# Swapping residues in a nanobody against peptidyl-prolyl cis-trans isomerase C

The target, peptidyl-prolyl cis-trans isomerase C, has this sequence: MTSVNASHILVKTEKEALDILHQIVAKEITFEDAARKYSFCPSKRQGGSLGNFGKGMMVQEFEEACFSDKNKVGDVVGPIKTQFGFHLIKINSRN

The starting nanobody has this one: QVQLVETGGGLVQPGGSLRLSCAASGFTFSDAGMGWARQVPGKGLEWVSYIYDSGSTYYQDSVKGRFTISRDNAKSTVYLQMNSLKPEDTAVYYCATGDPVILRGRGGISWGQGTQVTVSS

A model of the two together, with the target as the first chain:
């Protein structure tokens, strides 16, 4: 069984995503507060949380980032482009 | 419990129009993003259009300029106006709510029963 718990932030442009990422890395804002403030997605109300999911549940680019060996628990990954815009992804846990 | 009821499908000739409606209940509609996905015979499920709670919209490339998504928060209803219909638009159309990253055939999204759209002479 392979599953991931992740949170995300969706914005329209790569510039917005990079600006937010820089704020998170600099510890000026938490990932969760950034999601509440900036994300377009309904998950913003839960700090960007998507809960647990397995393969086959997410749009391809998002899923590839979440299940890639290159990205570790605690990482903030992105910007990742999808058909909806640009995502920042925080991997909270893997099973 | 979330309920989504699609109406407005049918048989239409190429170039024709249909308007789909989706009545929603069981959640705070104005806080939710809403969308239309379709199951094309022999293909997987794909987003056609999505409207965020902000009113911002998404359209897949194949329907841009022909389809318009809208919402009426007072009626808890989302609409899809489909113009200039083509045979390749033939599919079961599903109304959905949830985070749009979750669309690959399952889980975390609530779906209606679907409404058939058939574009054929």
């Amino acid at each position: 069984m392979t599953s991931v718990n992740a949170s995300h932030i969706l914005v329209k442009t790569e510039k917005e995503a990079l600006d937010i990422l820089h704020q998170i890395v600099a510890k000026e804002i938490t990932f969760e507060d950034a999601a509440r403030k900036y994300s377009f997605c309904p998950s913003k109300r839960q700090g960007g949380s998507l809960g647990n999911f397995g393969k086959g549940m997410m749009v391809q680019e998002f899923e590839e980032a979440c299940f890639s060996d290159k990205n570790k628990v605690g990482d903030v990954v992105g910007p990742i482009k999808t058909q909806f815009g640009f995502h920042l992804i925080k991997i909270n846990s893997r099973n | 419990q979330v309920q989504l009821v699609e109406t407005g499908g049918g048989l239409v000739q190429p170039g024709g129009s249909l308007r789909l409606s989706c009545a929603a209940s069981g959640f705070t509609f104005s806080d939710a993003g809403m969308g239309w996905a379709r199951q094309v015979p022999g293909k997987g499920l794909e987003w056609v259009s999505y409207i965020y709670d902000s009113g911002s919209t998404y359209y897949q490339d194949s329907v841009k300029g022909r389809f318009t998504i809208s919402r009426d928060n007072a009626k808890s209803t989302v609409y899809l106006q489909m113009n200039s219909l083509k045979p390749e638009d033939t599919a079961v159309y599903y109304c959905a709510t949830g985070d749009p990253v979750i669309l690959r055939g399952r889980g975390g999204i609530s779906w209606g029963q679907g409404t058939q759209v058939t574009v054929s002479s």

All structures and binding outcomes here are predictions from modelled interfaces, not measurements. Numbering runs sequentially along each chain, with no antibody scheme.

The binder's CDR3 lies against target H8, C41, L50 and the G56–V59 loop. Its CDR1 and CDR2 aspartates pair with target K44 and R45, while its aromatic residues meet target L10, F40, Q83 and F84. Each round swaps binder residues in the parent sequence, the best design so far.

## Round 1: Y50M + Y52K

In CDR2, Y50 grazes target P42, and Y52 rests against target L10 and F40. True or false: this variant is predicted to bind less tightly than the parent sequence.

Result: True, far less tightly. No reliable pose emerges. Lysine may suit that hydrophobic patch poorly, though either swap could be responsible.

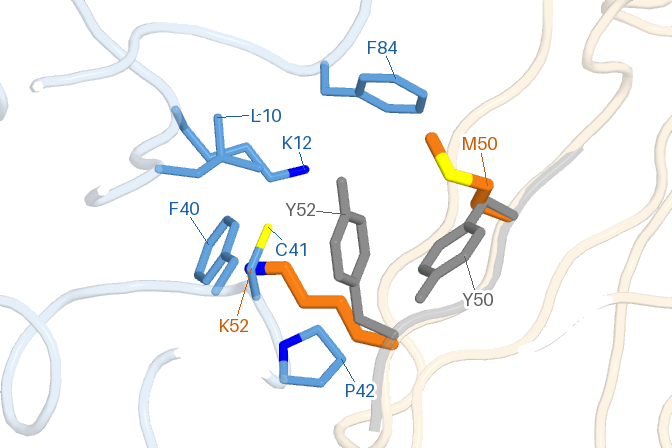
Y50M + Y52K on the parent's pose near target L10, F40 and P42, with old side chains gray, new ones orange and target residues blue. Dashes in these pictures mark polar contacts in a single prediction; the text follows the consensus of the predictions, so the two can differ.

## Round 2: P100V + V101W

In CDR3, P100 touches target C41 and F84. V101 nestles among target H8, L50, M58 and F62, with a backbone hydrogen bond to V59. Do these swaps tend to improve or spoil predicted binding?

Result: They spoil it badly, and the pose becomes uncertain. Tryptophan may overfill the pocket, or the loop may need proline's rigidity.

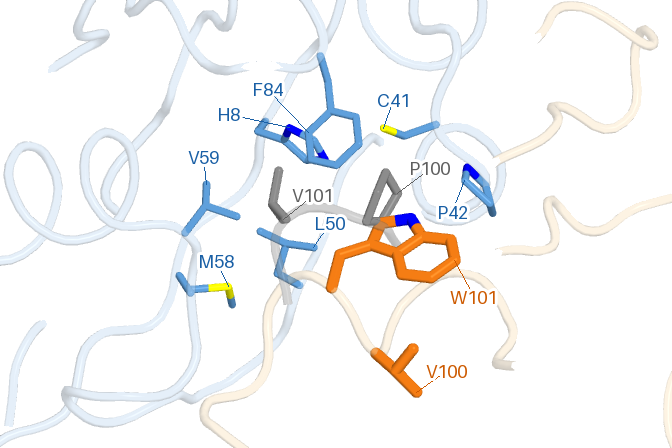
P100V + V101W on the parent's pose near target H8, C41, M58 and F84.

## Round 3: F29S

F29, in CDR1, makes no lasting target contact. Would this swap be worth keeping?

Result: No, predicted binding declines, with no dependable pose. Contacts do not explain this; the phenylalanine may support the loop from within.

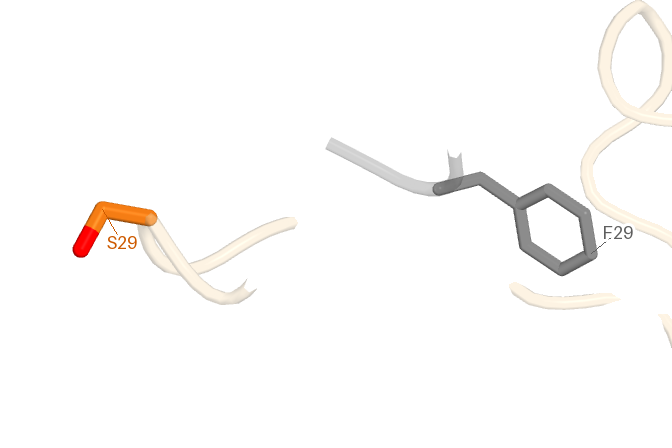
F29S on the parent's pose, with no target residue close enough to draw.

## Round 4: Y58N + R104G

CDR2's Y58 hydrogen-bonds to target Q83 and leans on Q83 and F84. CDR3's R104 lies against target G56 and M57, bonding to M57 backbone to backbone. Is this a predicted improvement or a regression?

Result: A large improvement, making this the parent sequence. N58 still touches target F84, while G104 only skims M58 and V59. Binder W47 now reaches target Q83 and binder D99 engages target S43 more fully, though V101 leaves target H8. Smaller side chains may let the binder settle better, but neither swap is tested alone.

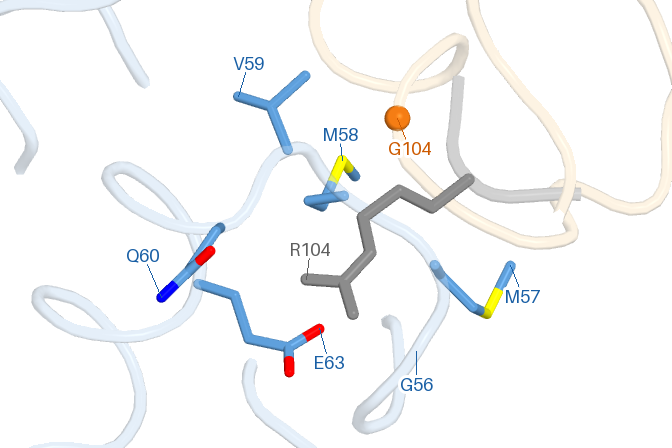
R104G beside target G56, M57, M58 and V59.

## Round 5: I102L + G104A

In CDR3, I102 rests on target M58, and G104 skims target M58 and V59. True or false: predicted binding is weaker than the parent's.

Result: False; it is roughly equal, so the parent stays. L102 keeps the M58 contact and A104 grazes target G56 and V59, suggesting room for conservative changes.

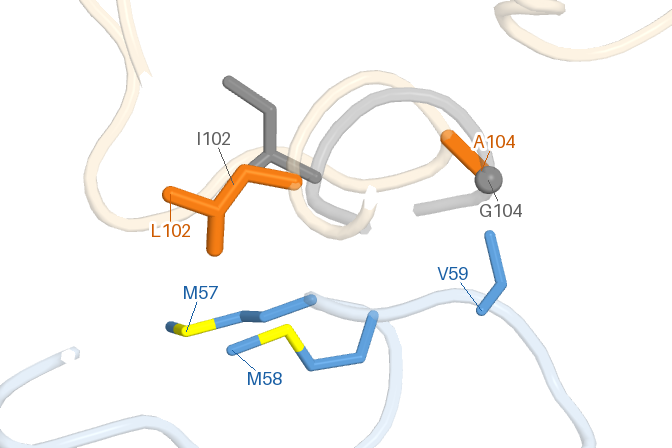
I102L + G104A beside target M57, M58 and V59.

## Round 6: A32Q + R106Y

CDR1's A32 brushes target P42, and CDR3's R106 shares a backbone hydrogen bond with target G56. Do these swaps help or harm predicted binding?

Result: They harm it. Q32 still brushes P42, while Y106 trades the G56 bond for contact with target M57. Binder I102 reaches target L50, and binder L103 bonds to M57's backbone. The loop seems to shift without benefit.

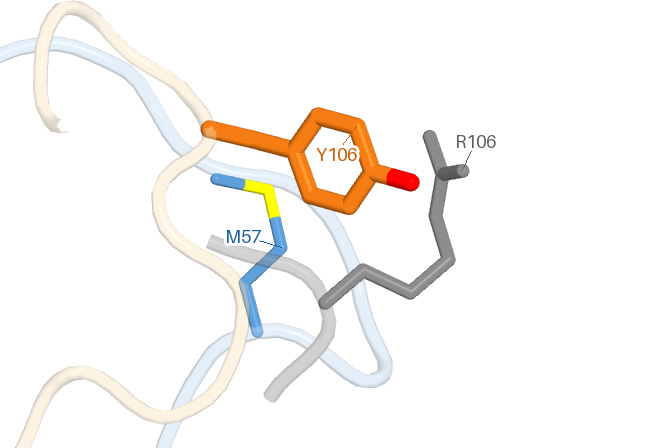
R106Y beside target M57, with the old binder laid onto the new pose.

## Round 7: V101W + G104M

V101 sits among target L50, M58, V59 and F62, while G104 lightly touches M58 and V59. If adopted, would this pair be worth keeping?

Result: No, predicted binding falls steeply and no trustworthy pose remains. Crowding by tryptophan would fit round 2 as well, though both rounds include another swap.

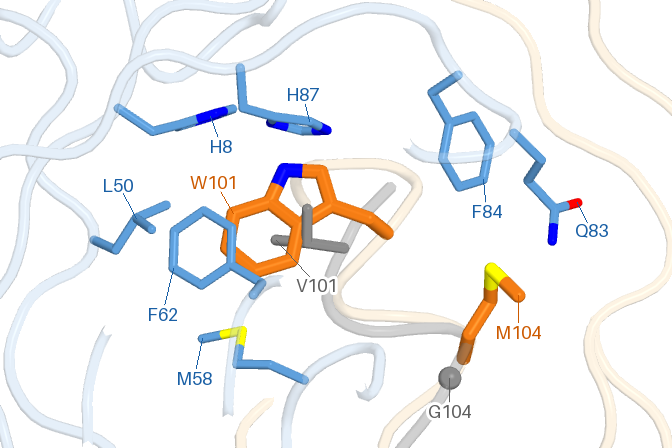
V101W + G104M near target H8, L50, M58 and F62.

## Round 8: Y52W

Y52 lies against target L10 and F40. In predicted binding, is this variant an improvement or a regression?

Result: A large regression. W52 keeps those contacts and adds target C41 and P42, but binder D31 loses its salt bridge to target R45. The larger ring may nudge the binder out of position.

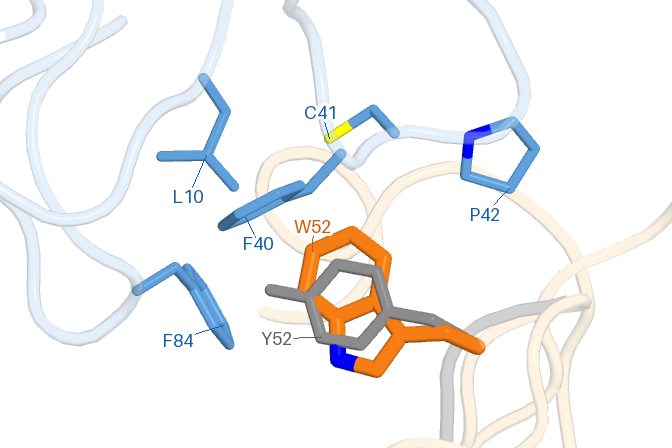
Y52W among target L10, F40, C41 and P42.

## Round 9: G98N + G105L

In CDR3, G98 grazes target P42, and G105 grazes target G56, M57 and M58. True or false: this variant is expected to bind less tightly than its parent.

Result: True, by a wide margin, and its placement is uncertain. One or both glycines may provide needed clearance or backbone flexibility.

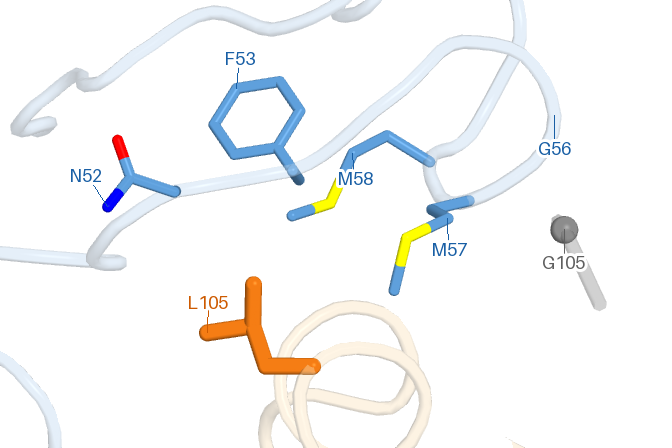
G105L on the parent's pose near target G56, M57 and M58.

## Round 10: D31W + G105V

CDR1's D31 lies against target R45, forming a salt bridge and a backbone hydrogen bond. G105 skims target G56–M58. Do these swaps tend to improve or spoil predicted binding?

Result: They tend to spoil it. W31 retains the contact and hydrogen bond but cannot pair charges, and V105 presses more closely on G56–M58. The lost salt bridge or added bulk could explain the decline.

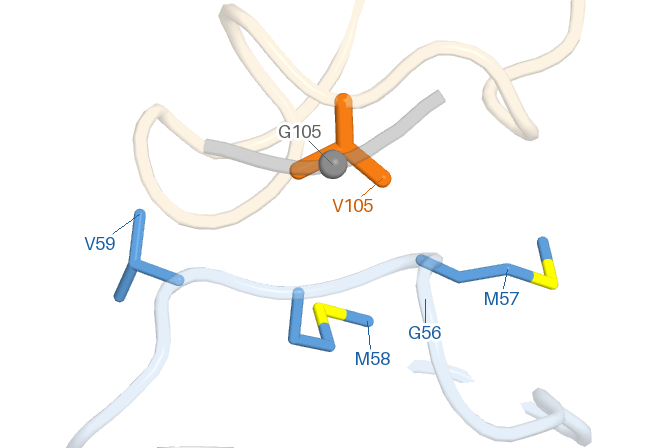
G105V against target G56, M57 and M58.

## Round 11: S54D

S54, in CDR2, has no consistent target contact. Would this swap be worth adopting?

Result: Yes, predicted binding improves, and this becomes the parent sequence. D54 makes no steady contact either, though binder G105 gains a backbone hydrogen bond with target M57. Longer-range attraction to target K44 and R45 is possible, but unproven.

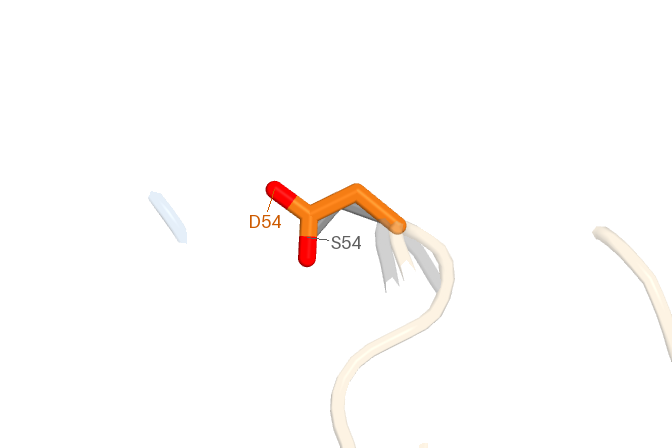
S54D, with no target residue close enough to draw.

## Round 12: Y50T + D53I

Y50 brushes target P42, and CDR2's D53 forms a salt bridge with target R45. Is the modelled outcome an improvement or a regression?

Result: A severe regression, without a reliable pose. Isoleucine cannot pair with arginine, and losing the tyrosine may also matter.

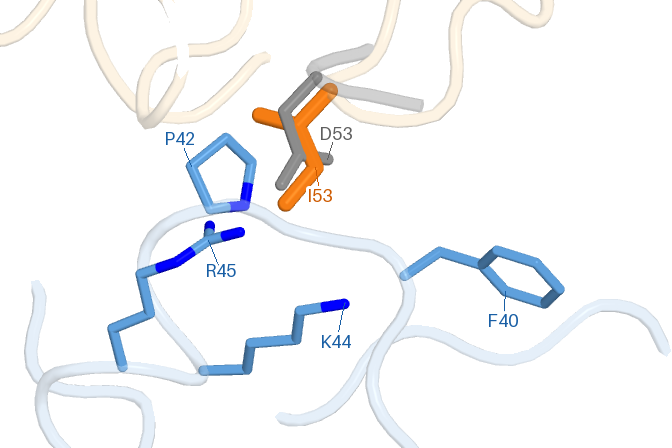
D53I on the parent's pose near target K44 and R45.

## Round 13: Y50N + I109T

Y50 only grazes target P42, and CDR3's I109 has no lasting target contact. True or false: these swaps loosen predicted binding.

Result: True, greatly. N50 meets target F84, and T109 stays clear. Binder Y52 bonds to F84's backbone and binder L103 engages target M57 and M58. However, binder W47 loses a hydrogen bond to target Q83, D53 its bridge to R45, and V101 its contact with L50. Y50 may hold neighbouring residues in position, although it is never swapped alone.

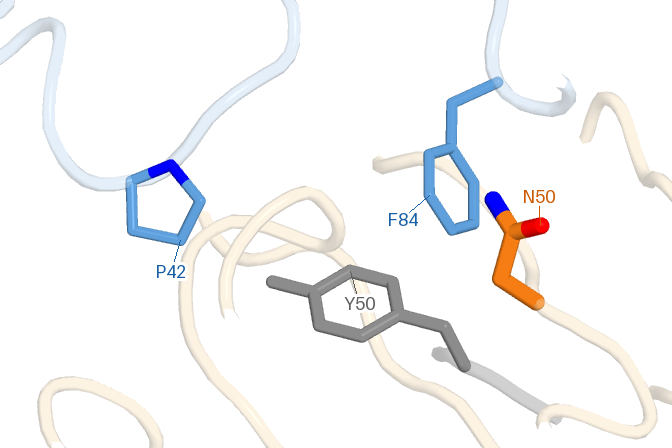
Y50N near target P42 and F84.

## Round 14: S30E + I109G

Neither CDR1's S30 nor CDR3's I109 steadily touches the target. Do these swaps tend to help or hurt predicted binding?

Result: They help, giving a new parent sequence. Neither new residue makes steady contact, so the cause is unclear. Added negative charge or a freer CDR3 might contribute.

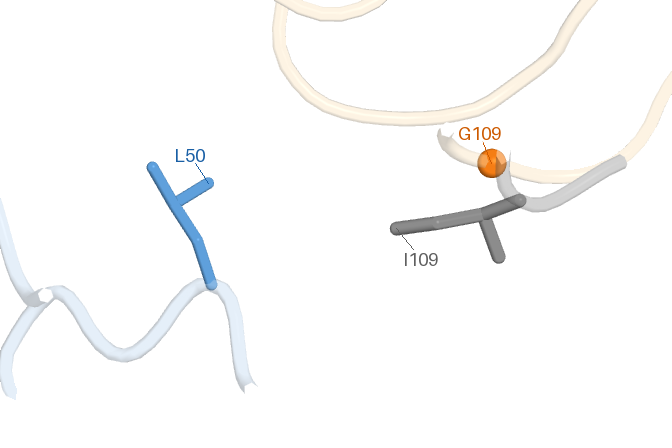
I109G, with target L50 nearby.

## Round 15: V101K

V101 fits among target H8, L50, M58, V59 and F62, bonding to V59's backbone. Would this swap be worth keeping?

Result: No, predicted binding drops sharply and the pose is unresolved. This largely hydrophobic pocket probably disfavors a long, charged side chain.

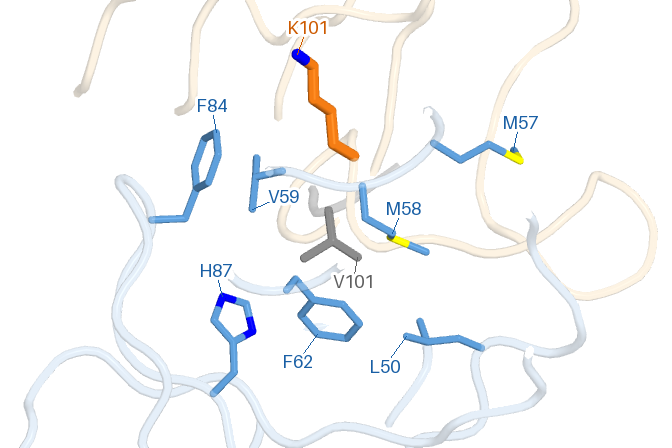
V101K near target L50, M58, V59 and F62.

## Round 16: D99I + G108L

In CDR3, D99 hydrogen-bonds to target H8 and S43 and touches C41 and L50. G108 brushes target M57. Is this pair a predicted improvement or a regression?

Result: A large regression, with no convincing pose. Isoleucine's side chain cannot make those hydrogen bonds, and leucine may add crowding.

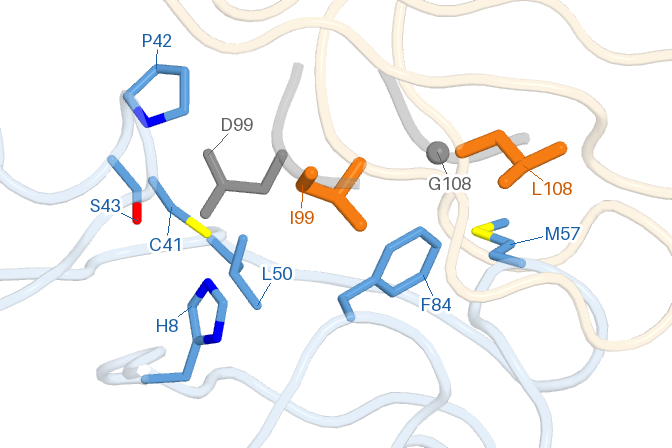
D99I + G108L on the parent's pose near target H8, S43 and M57.

## The final design

The best design comes from round 14 and carries S30E + S54D + Y58N + R104G + I109G: QVQLVETGGGLVQPGGSLRLSCAASGFTFEDAGMGWARQVPGKGLEWVSYIYDDGSTNYQDSVKGRFTISRDNAKSTVYLQMNSLKPEDTAVYYCATGDPVILGGRGGGSWGQGTQVTVSS

It is predicted to bind far better than the start, with a confidently modelled interface.

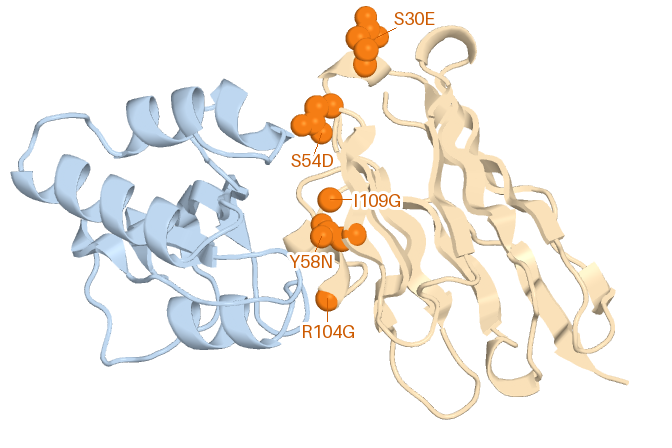
The final complex, with the target pale blue, the binder pale orange and changed side chains as orange spheres.

## What does this target want?

The predictions favor a CDR3 with aspartate at 99 for target H8 and S43, proline at 100 against target C41 and F84, and compact, hydrophobic valine at 101 in the pocket by target L50, M58 and F62. Isoleucine or leucine at 102 covers target M58. Small residues at 104 and 105 appear to suit the target's G56–V59 loop.

Elsewhere, they favor binder D31 and D53 facing target R45, Y52 on target L10 and F40, and W47, N58 and Q60 around target Q83 and F84. The acidic binder residues E30 and D54, along with G109, accompany gains without steady contact.

They argue against bulk or positive charge at 101, tryptophan at 52, removing the interface aspartates, and replacing F29 or Y50, although much of this evidence comes from paired swaps. Extra contact alone does not ensure better predicted binding.